# Side-chain replacements in a minibinder against a polyketide cyclase family protein

The target is a Pseudomonadota protein, or one domain of it, from the polyketide cyclase/dehydrase and lipid transport family. Its binding site combines a helix, a strand and nearby loops, with the C-terminal tail alongside.

Target sequence: MPKVYNSIVVDAPVERVWSRIRNFHDFSWAPSLIKSCKKVGGGGGYSVGARRLLNGEFLDTLIAYSEIERRIMYSMDEGPSPVSSGEIYNYVGNLHLLPVTIDDTTFVEWSGSWESASTEAVEYMNTVYRSLLADLAAEFTSESRRSEWIDQ

Starting binder, a helical design of 72 residues: HIPTREEKIQMLIRLNFLIILQIVRAQDRRRAGRREGSPEGLAEAARLQVLIRELRREKAAVEEAIRALEAQ

Co-folded model of the target and the binder:
């Protein structure tokens, strides 16, 4: 089973980071990669079954939501090559926030798993998640540190 | 077919995504060269740093084009 796992520390308390990302239909915290996020269907952004269309190509469904654990799990039902519905199957994404109590920061981990014979999707999804996490960290970073992060 | 404004925006969104993929790949290779630490690895990392800056300039131009089309 192919998998990806990426993590970052965000310089903000966990409740602030969670508040920013908890709405399935608000992806404005990752503007480098995500240029549109459209609600699909009638479900609200905190309810299992909510669907979103990202960049006109990624169709996701919220499959588990926990305020207590600060966890979002979703399926990616459609996507572009190399992660299209004909190339990969049963994609599950898992976004999870944990407090780093000693300095009141947030450990954010983002994993994905799916079924596929192809290895091309692994590098692709690693790249996607790294870009999304970098934007999340930049959302809460000072201007000078934000410029340093973006330039890397 | 002459692409519509919306189709042009979608093409640019896809291009922006592809540029980011290239940036992240280049960052990974740069990190590997720095970790290796040989003269060859450090020279490769320096070349990749130049490439990353060029890719970021291209991304900024693509983002500006998206904004210009959205303002129409």
């Amino acid at each position: 089973m192919p998998k990806v796992y990426n993590s970052i520390v965000v310089d903000a308390p966990v409740e602030r980071v969670w508040s920013r990302i908890r709405n399935f239909h608000d992806f404005s915290w990752a503007p480098s990669l995500i240029k549109s996020c459209k609600k699909v269907g009638g479900g609200g952004g905190y309810s299992v079954g909510a669907r979103r269309l990202l960049n006109g190509e990624f169709l996701d469904t919220l499959i588990a939501y926990s305020e207590i654990e600060r966890r979002i799990m979703y399926s990616m039902d459609e996507g572009p090559s190399p992660v299209s519905s004909g190339e990969i199957y049963n994609y599950v994404g898992n976004l999870h926030l944990l407090p780093v109590t000693i300095d009141d920061t947030t450990f954010v981990e983002w994993s994905g798993s799916w079924e596929s014979a192809s290895t091309e999707a692994v590098e692709y999804m690693n790249t996607v998640y790294r870009s999304l996490l970098a934007d999340l960290a930049a959302e809460f970073t000072s201007e000078s540190r934000r410029s340093e992060w973006i330039d890397q | 077919h002459i692409p519509t404004r919306e189709e042009k925006i979608q093409m640019l969104i896809r291009l922006n995504f592809l540029i980011i993929l290239q940036i992240v790949r280049a960052q990974d290779r740069r990190r590997a060269g720095r970790r290796e630490g040989s003269p060859e690895g450090l020279a490769e990392a320096a070349r990749l740093q130049v490439l990353i800056r060029e890719l970021r300039r291209e991304k900024a131009a693509v983002e500006e084009a998206i904004r210009a089309l959205e303002a129409q």

All structures and binding outcomes here come from computation, not measurement. Each variant is compared with the baseline, the best design up to that point.

## 1. Phe17 to Tyr

Binder Phe17, on helix 1, nestles among target Leu33, Phe58, Tyr124 and Val128. What does Tyr do here?

Prediction: Predicted affinity decreases sharply, and no reliable binding pose emerges. A hydroxyl is probably costly in this hydrophobic pocket.

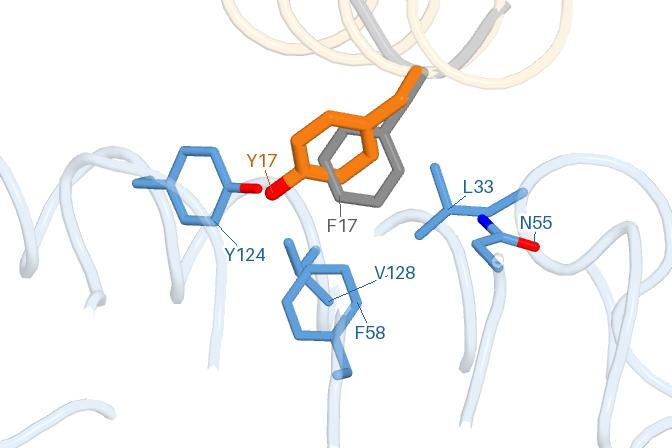
Phe17 to Tyr, overlaid on the baseline pose near target Leu33, Phe58 and Tyr124, with the old side chain gray, the new orange and the target blue. Only one of the repeated predictions is pictured each time, with dashes for its possible hydrogen bonds; the text counts only contacts that most of the models share.

## 2. Arg30 to Asn

Binder Arg30, on helix 1, grazes target Asp151 and Gln152. How does Asn compare?

Prediction: The replacement is predicted to be neutral. Asn makes no lasting contact, and binder Arg56 loses its hydrogen bond to the target Ile150 backbone, suggesting that these tail contacts matter little.

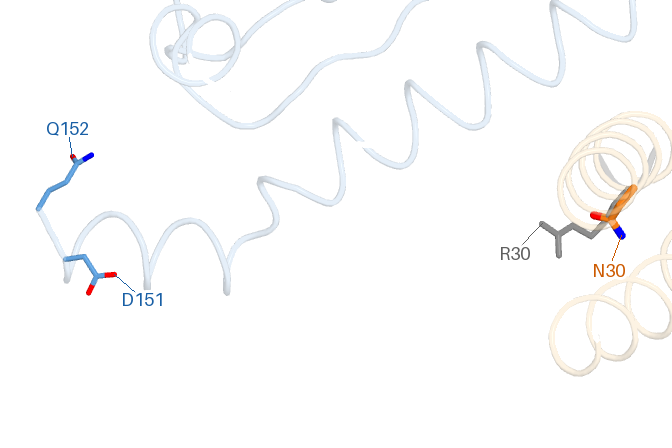
Arg30 to Asn, with target Asp151 and Gln152.

## 3. Ile20 to Leu

Binder Ile20, on helix 1, rests against target Ser32 and Leu33. What happens with its isomer Leu?

Prediction: The calculation strongly disfavors it and finds no dependable pose. Since hydrophobicity hardly changes, Leu's different branching may be a poor fit.

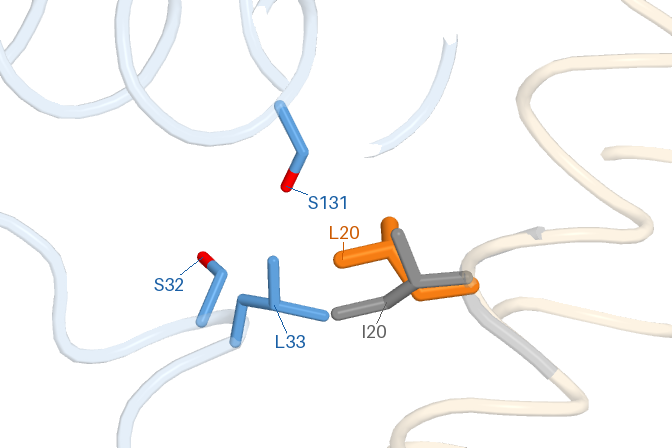
Ile20 to Leu, overlaid on the baseline pose near target Ser32, Leu33 and Ser131.

## 4. Asn16 to Asp

Binder Asn16, on helix 1, hydrogen-bonds to the backbone of target Ser32. What follows from Asp?

Prediction: Predicted affinity increases, and this variant becomes the baseline. Asp lies against target Lys35 and forms a salt bridge, which likely outweighs the lost hydrogen bond. Binder Leu21 also reaches target Val128, while binder Val24 trades target Arg130 for Ser131.

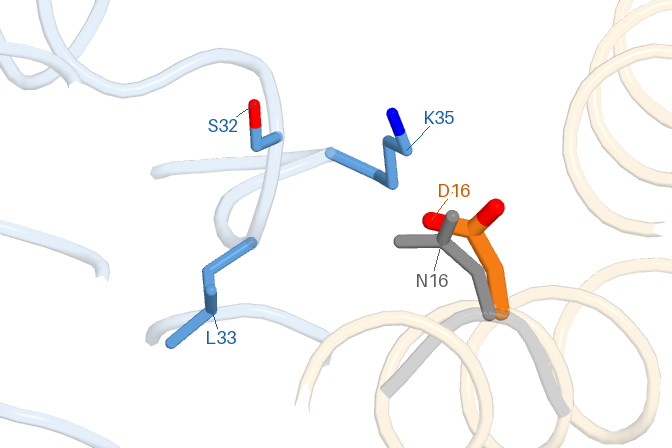
Asn16 to Asp, with target Ser32, Leu33 and Lys35.

## 5. Gln10 to Ile

Binder Gln10, on helix 1, hydrogen-bonds to the backbone of target Asn55. How does Ile fare?

Prediction: The predicted effect is strongly negative, leaving the pose uncertain. Ile's side chain cannot form that bond, which may anchor this end of the helix.

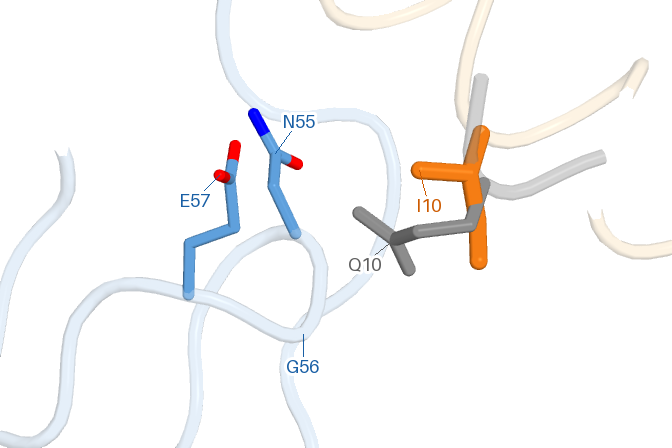
Gln10 to Ile, with target Asn55, Gly56 and Glu57.

## 6. Arg56 to Gly

Binder Arg56, on helix 2, lies against target Ile150, hydrogen-bonds to its backbone and forms a salt bridge with target Asp151. What does Gly do?

Prediction: The replacement is predicted to be beneficial and joins Asp16 in the baseline. Gly only brushes target Asp151, but binder Ile20 now meets target Trp149 and Ile150, and binder Ile23 also reaches Ile150. Removing the long side chain may let the tail settle against helix 1.

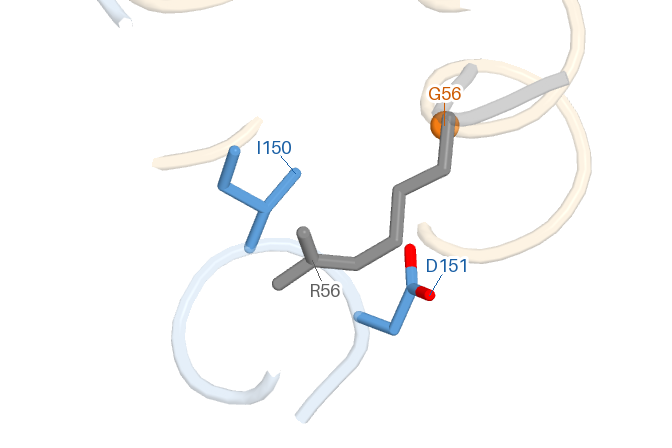
Arg56 to Gly, with target Ile150 and Asp151.

## 7. Phe17 to Glu

Binder Phe17 still sits among target Leu33, Phe58, Tyr124 and Val128. What is the effect of Glu?

Prediction: Predicted affinity is far lower, with no trustworthy pose. Burying a carboxylate among these residues probably costs too much in lost hydration.

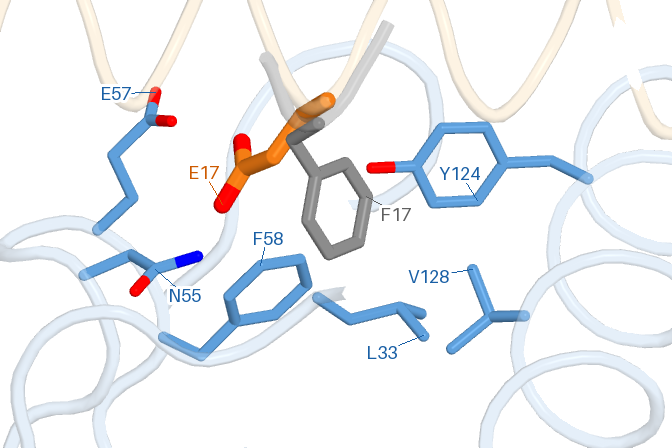
Phe17 to Glu, overlaid on the baseline pose near target Leu33, Phe58, Tyr124 and Val128.

## 8. Leu21 to Trp

Binder Leu21, on helix 1, contacts target Tyr124, Thr127 and Val128. How does Trp compare?

Prediction: The calculation heavily disfavors it. Trp keeps target Tyr124 and Thr127 but exchanges Val128 for Glu123, suggesting that the ring is too bulky to sit where Leu does.

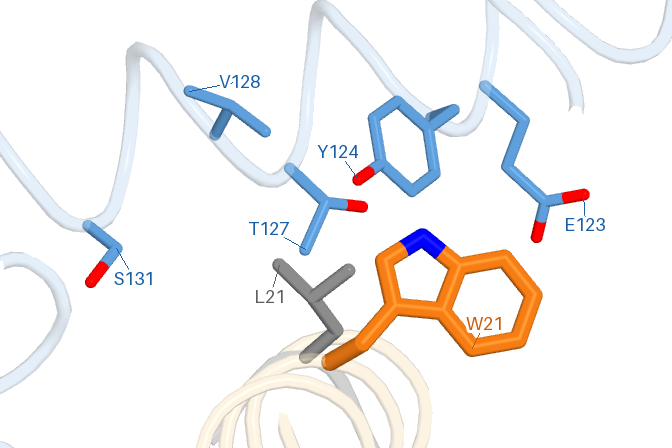
Leu21 to Trp, with target Glu123, Tyr124, Thr127 and Val128.

## 9. Glu63 to Lys

Binder Glu63, on helix 2, lies against target Lys35 in a salt bridge. What follows from Lys?

Prediction: Predicted affinity decreases. The new Lys finds no stable partner, and binder Lys59 loses its hydrogen bond to the target Ser32 backbone. The reversal likely turns attraction to Lys35 into repulsion.

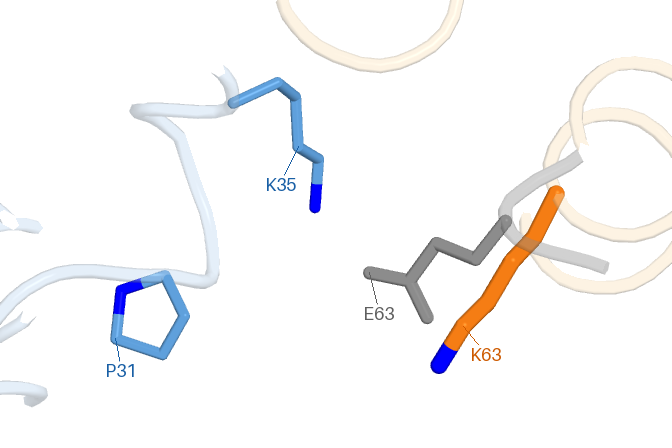
Glu63 to Lys, with target Pro31 and Lys35.

## 10. Gln27 to Lys

Binder Gln27, on helix 1, hydrogen-bonds to the backbone of target Trp149 and Ile150 and touches Gln152. What does Lys do?

Prediction: Predicted affinity is essentially unchanged, so Gln stays. Lys keeps the bond to target Trp149 and leans on Trp149 and Ile150. Either long polar side chain seems to suit the tail.

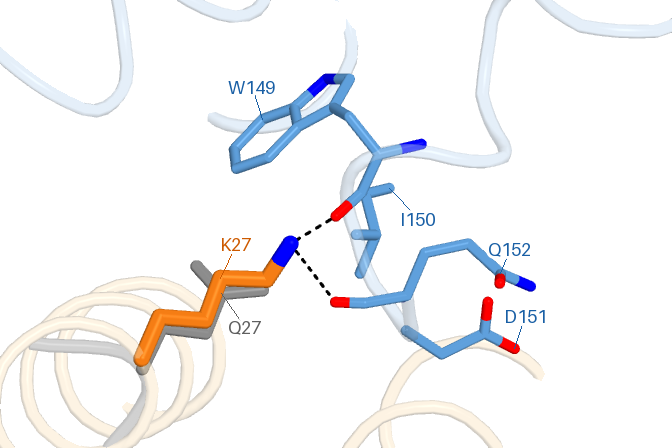
Gln27 to Lys, with target Trp149, Ile150 and Gln152.

## 11. Phe17 to Leu

Binder Phe17 occupies the pocket of target Leu33, Phe58, Tyr124 and Val128. How does Leu fare?

Prediction: The predicted effect is neutral, and Phe is retained. Leu misses target Val128 but keeps the rest, so nonpolar character appears more important than an aromatic ring.

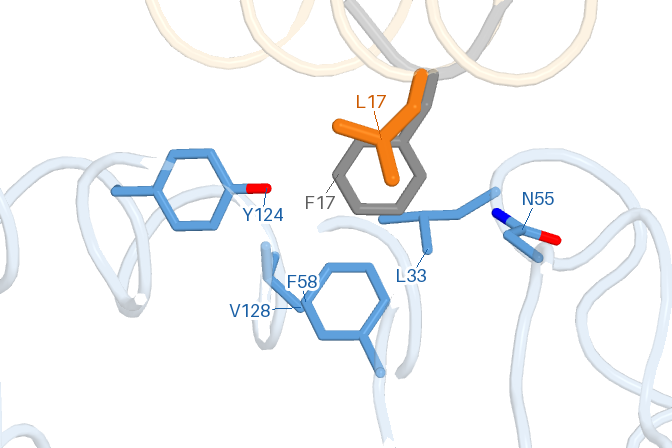
Phe17 to Leu, with target Leu33, Phe58, Tyr124 and Val128.

## 12. Phe17 to Tyr

Binder Phe17 touches the same pocket residues as in variant 1. What does Tyr do with Asp16 and Gly56 now in the binder?

Prediction: It is predicted to be deleterious, though less severely than before. Tyr keeps target Leu33 and Tyr124 but leaves Phe58 and Val128 for Thr127, and binder Ile20 and Leu21 change partners. The hydroxyl may keep the ring from seating fully.

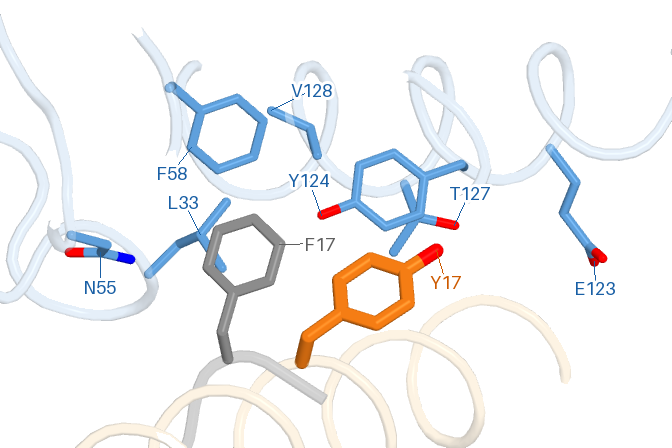
Phe17 to Tyr, with target Leu33, Phe58, Tyr124, Thr127 and Val128.

## 13. Gln10 to Thr

Binder Gln10 maintains its hydrogen bond to the target Asn55 backbone. What happens with Thr?

Prediction: Predicted affinity decreases steeply, and the binder cannot be placed with confidence. Thr is polar but probably too short to make the bond. Like Ile, it is also β-branched, which suits helices less well than Gln.

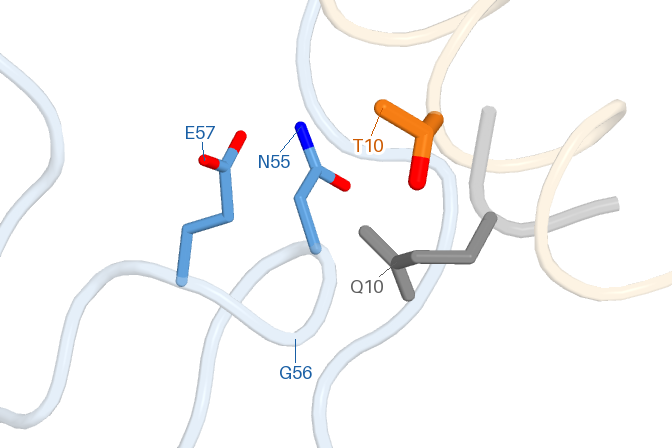
Gln10 to Thr, overlaid on the baseline pose near target Asn55, Gly56 and Glu57.

## 14. Arg30 to Met

In this baseline, binder Arg30 hydrogen-bonds to the backbone of target Gln152. How does Met compare?

Prediction: The calculation has no real preference, so Arg remains. Met merely skims target Gln152. As with Asn, this peripheral position seems to contribute little.

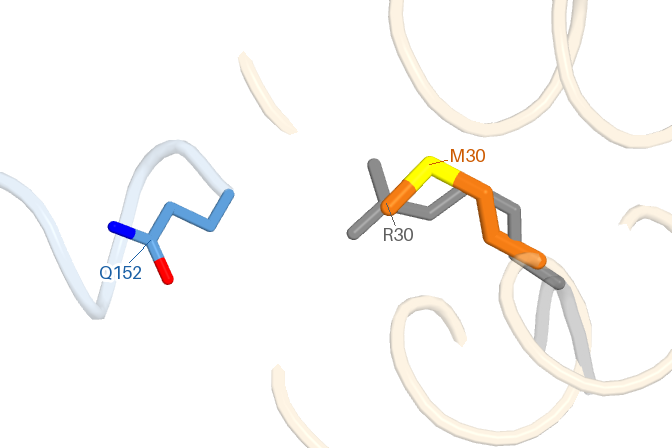
Arg30 to Met, with target Gln152.

## 15. Val24 to Leu

Binder Val24, on helix 1, sits against target Thr127 and Trp149. What is the effect of Leu?

Prediction: The replacement is predicted to be highly deleterious. Leu touches target Thr127 and Arg130, while binder Ile20 loses target Trp149 and Ile150, and binder Leu21 loses target Val128. The extra bulk plausibly disrupts the neighboring packing.

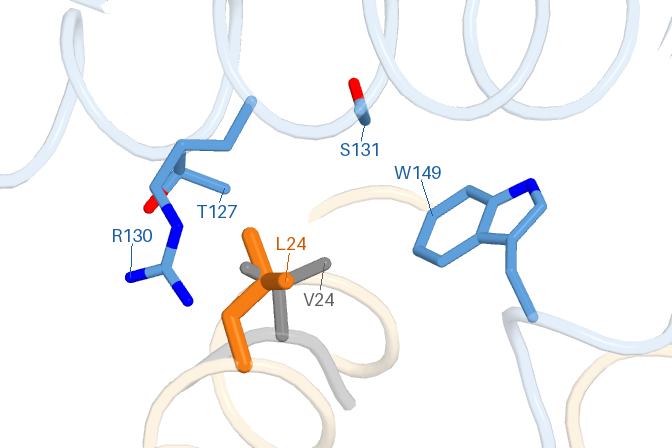
Val24 to Leu, with target Thr127, Arg130 and Trp149.

## 16. Ile20 to Gln

Binder Ile20 now contacts target Leu33, Trp149 and Ile150. What does Gln do here?

Prediction: Predicted affinity is higher, and the replacement is kept. Gln lies along target Ser32 and Leu33 and hydrogen-bonds to Ser131, while several binder contacts with the tail disappear. Its unbranched stem may fit where Leu does not, and its amide offers a bond that neither Ile nor Leu can.

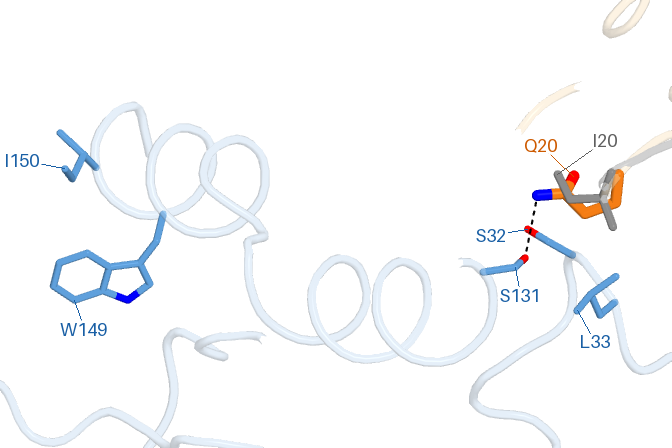
Ile20 to Gln, with target Ser32, Leu33, Ser131, Trp149 and Ile150.

## The resulting design

The best design combines Asn16 to Asp, Arg56 to Gly and Ile20 to Gln. Its predicted affinity is far higher than the starting binder's, and its interface is modelled with confidence.

Final sequence: HIPTREEKIQMLIRLDFLIQLQIVRAQDRRRAGRREGSPEGLAEAARLQVLIRELGREKAAVEEAIRALEAQ

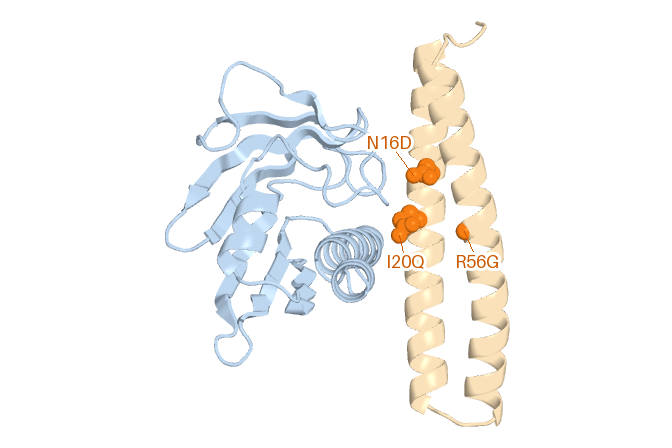
The final complex, with the target pale blue, the binder pale orange and the replaced side chains as orange spheres.

## What does this target want from a binder?

The predictions favor a nonpolar center on binder helix 1: Phe or Leu at 17 in the pocket around target Leu33, Phe58 and Tyr124, with Leu21 and Val24 against the target helix. Around it, they favor binder Gln10 reaching the target Asn55 backbone, binder Gln20 bonding to target Ser131, and acidic residues at binder positions 16 and 63 facing target Lys35.

Binder Arg14, Arg25 and Asp28 form modelled salt bridges with target Glu57, Glu123 and Arg130, respectively, but no variant tests them. Near the target's tail, binder positions 27 and 30 tolerate the replacements tried, and Gly is favored over Arg at 56.

The calculation disfavors polar or charged groups at binder position 17, added bulk at 21 or 24, Leu at 20, β-branched residues at 10 and positive charge at 63.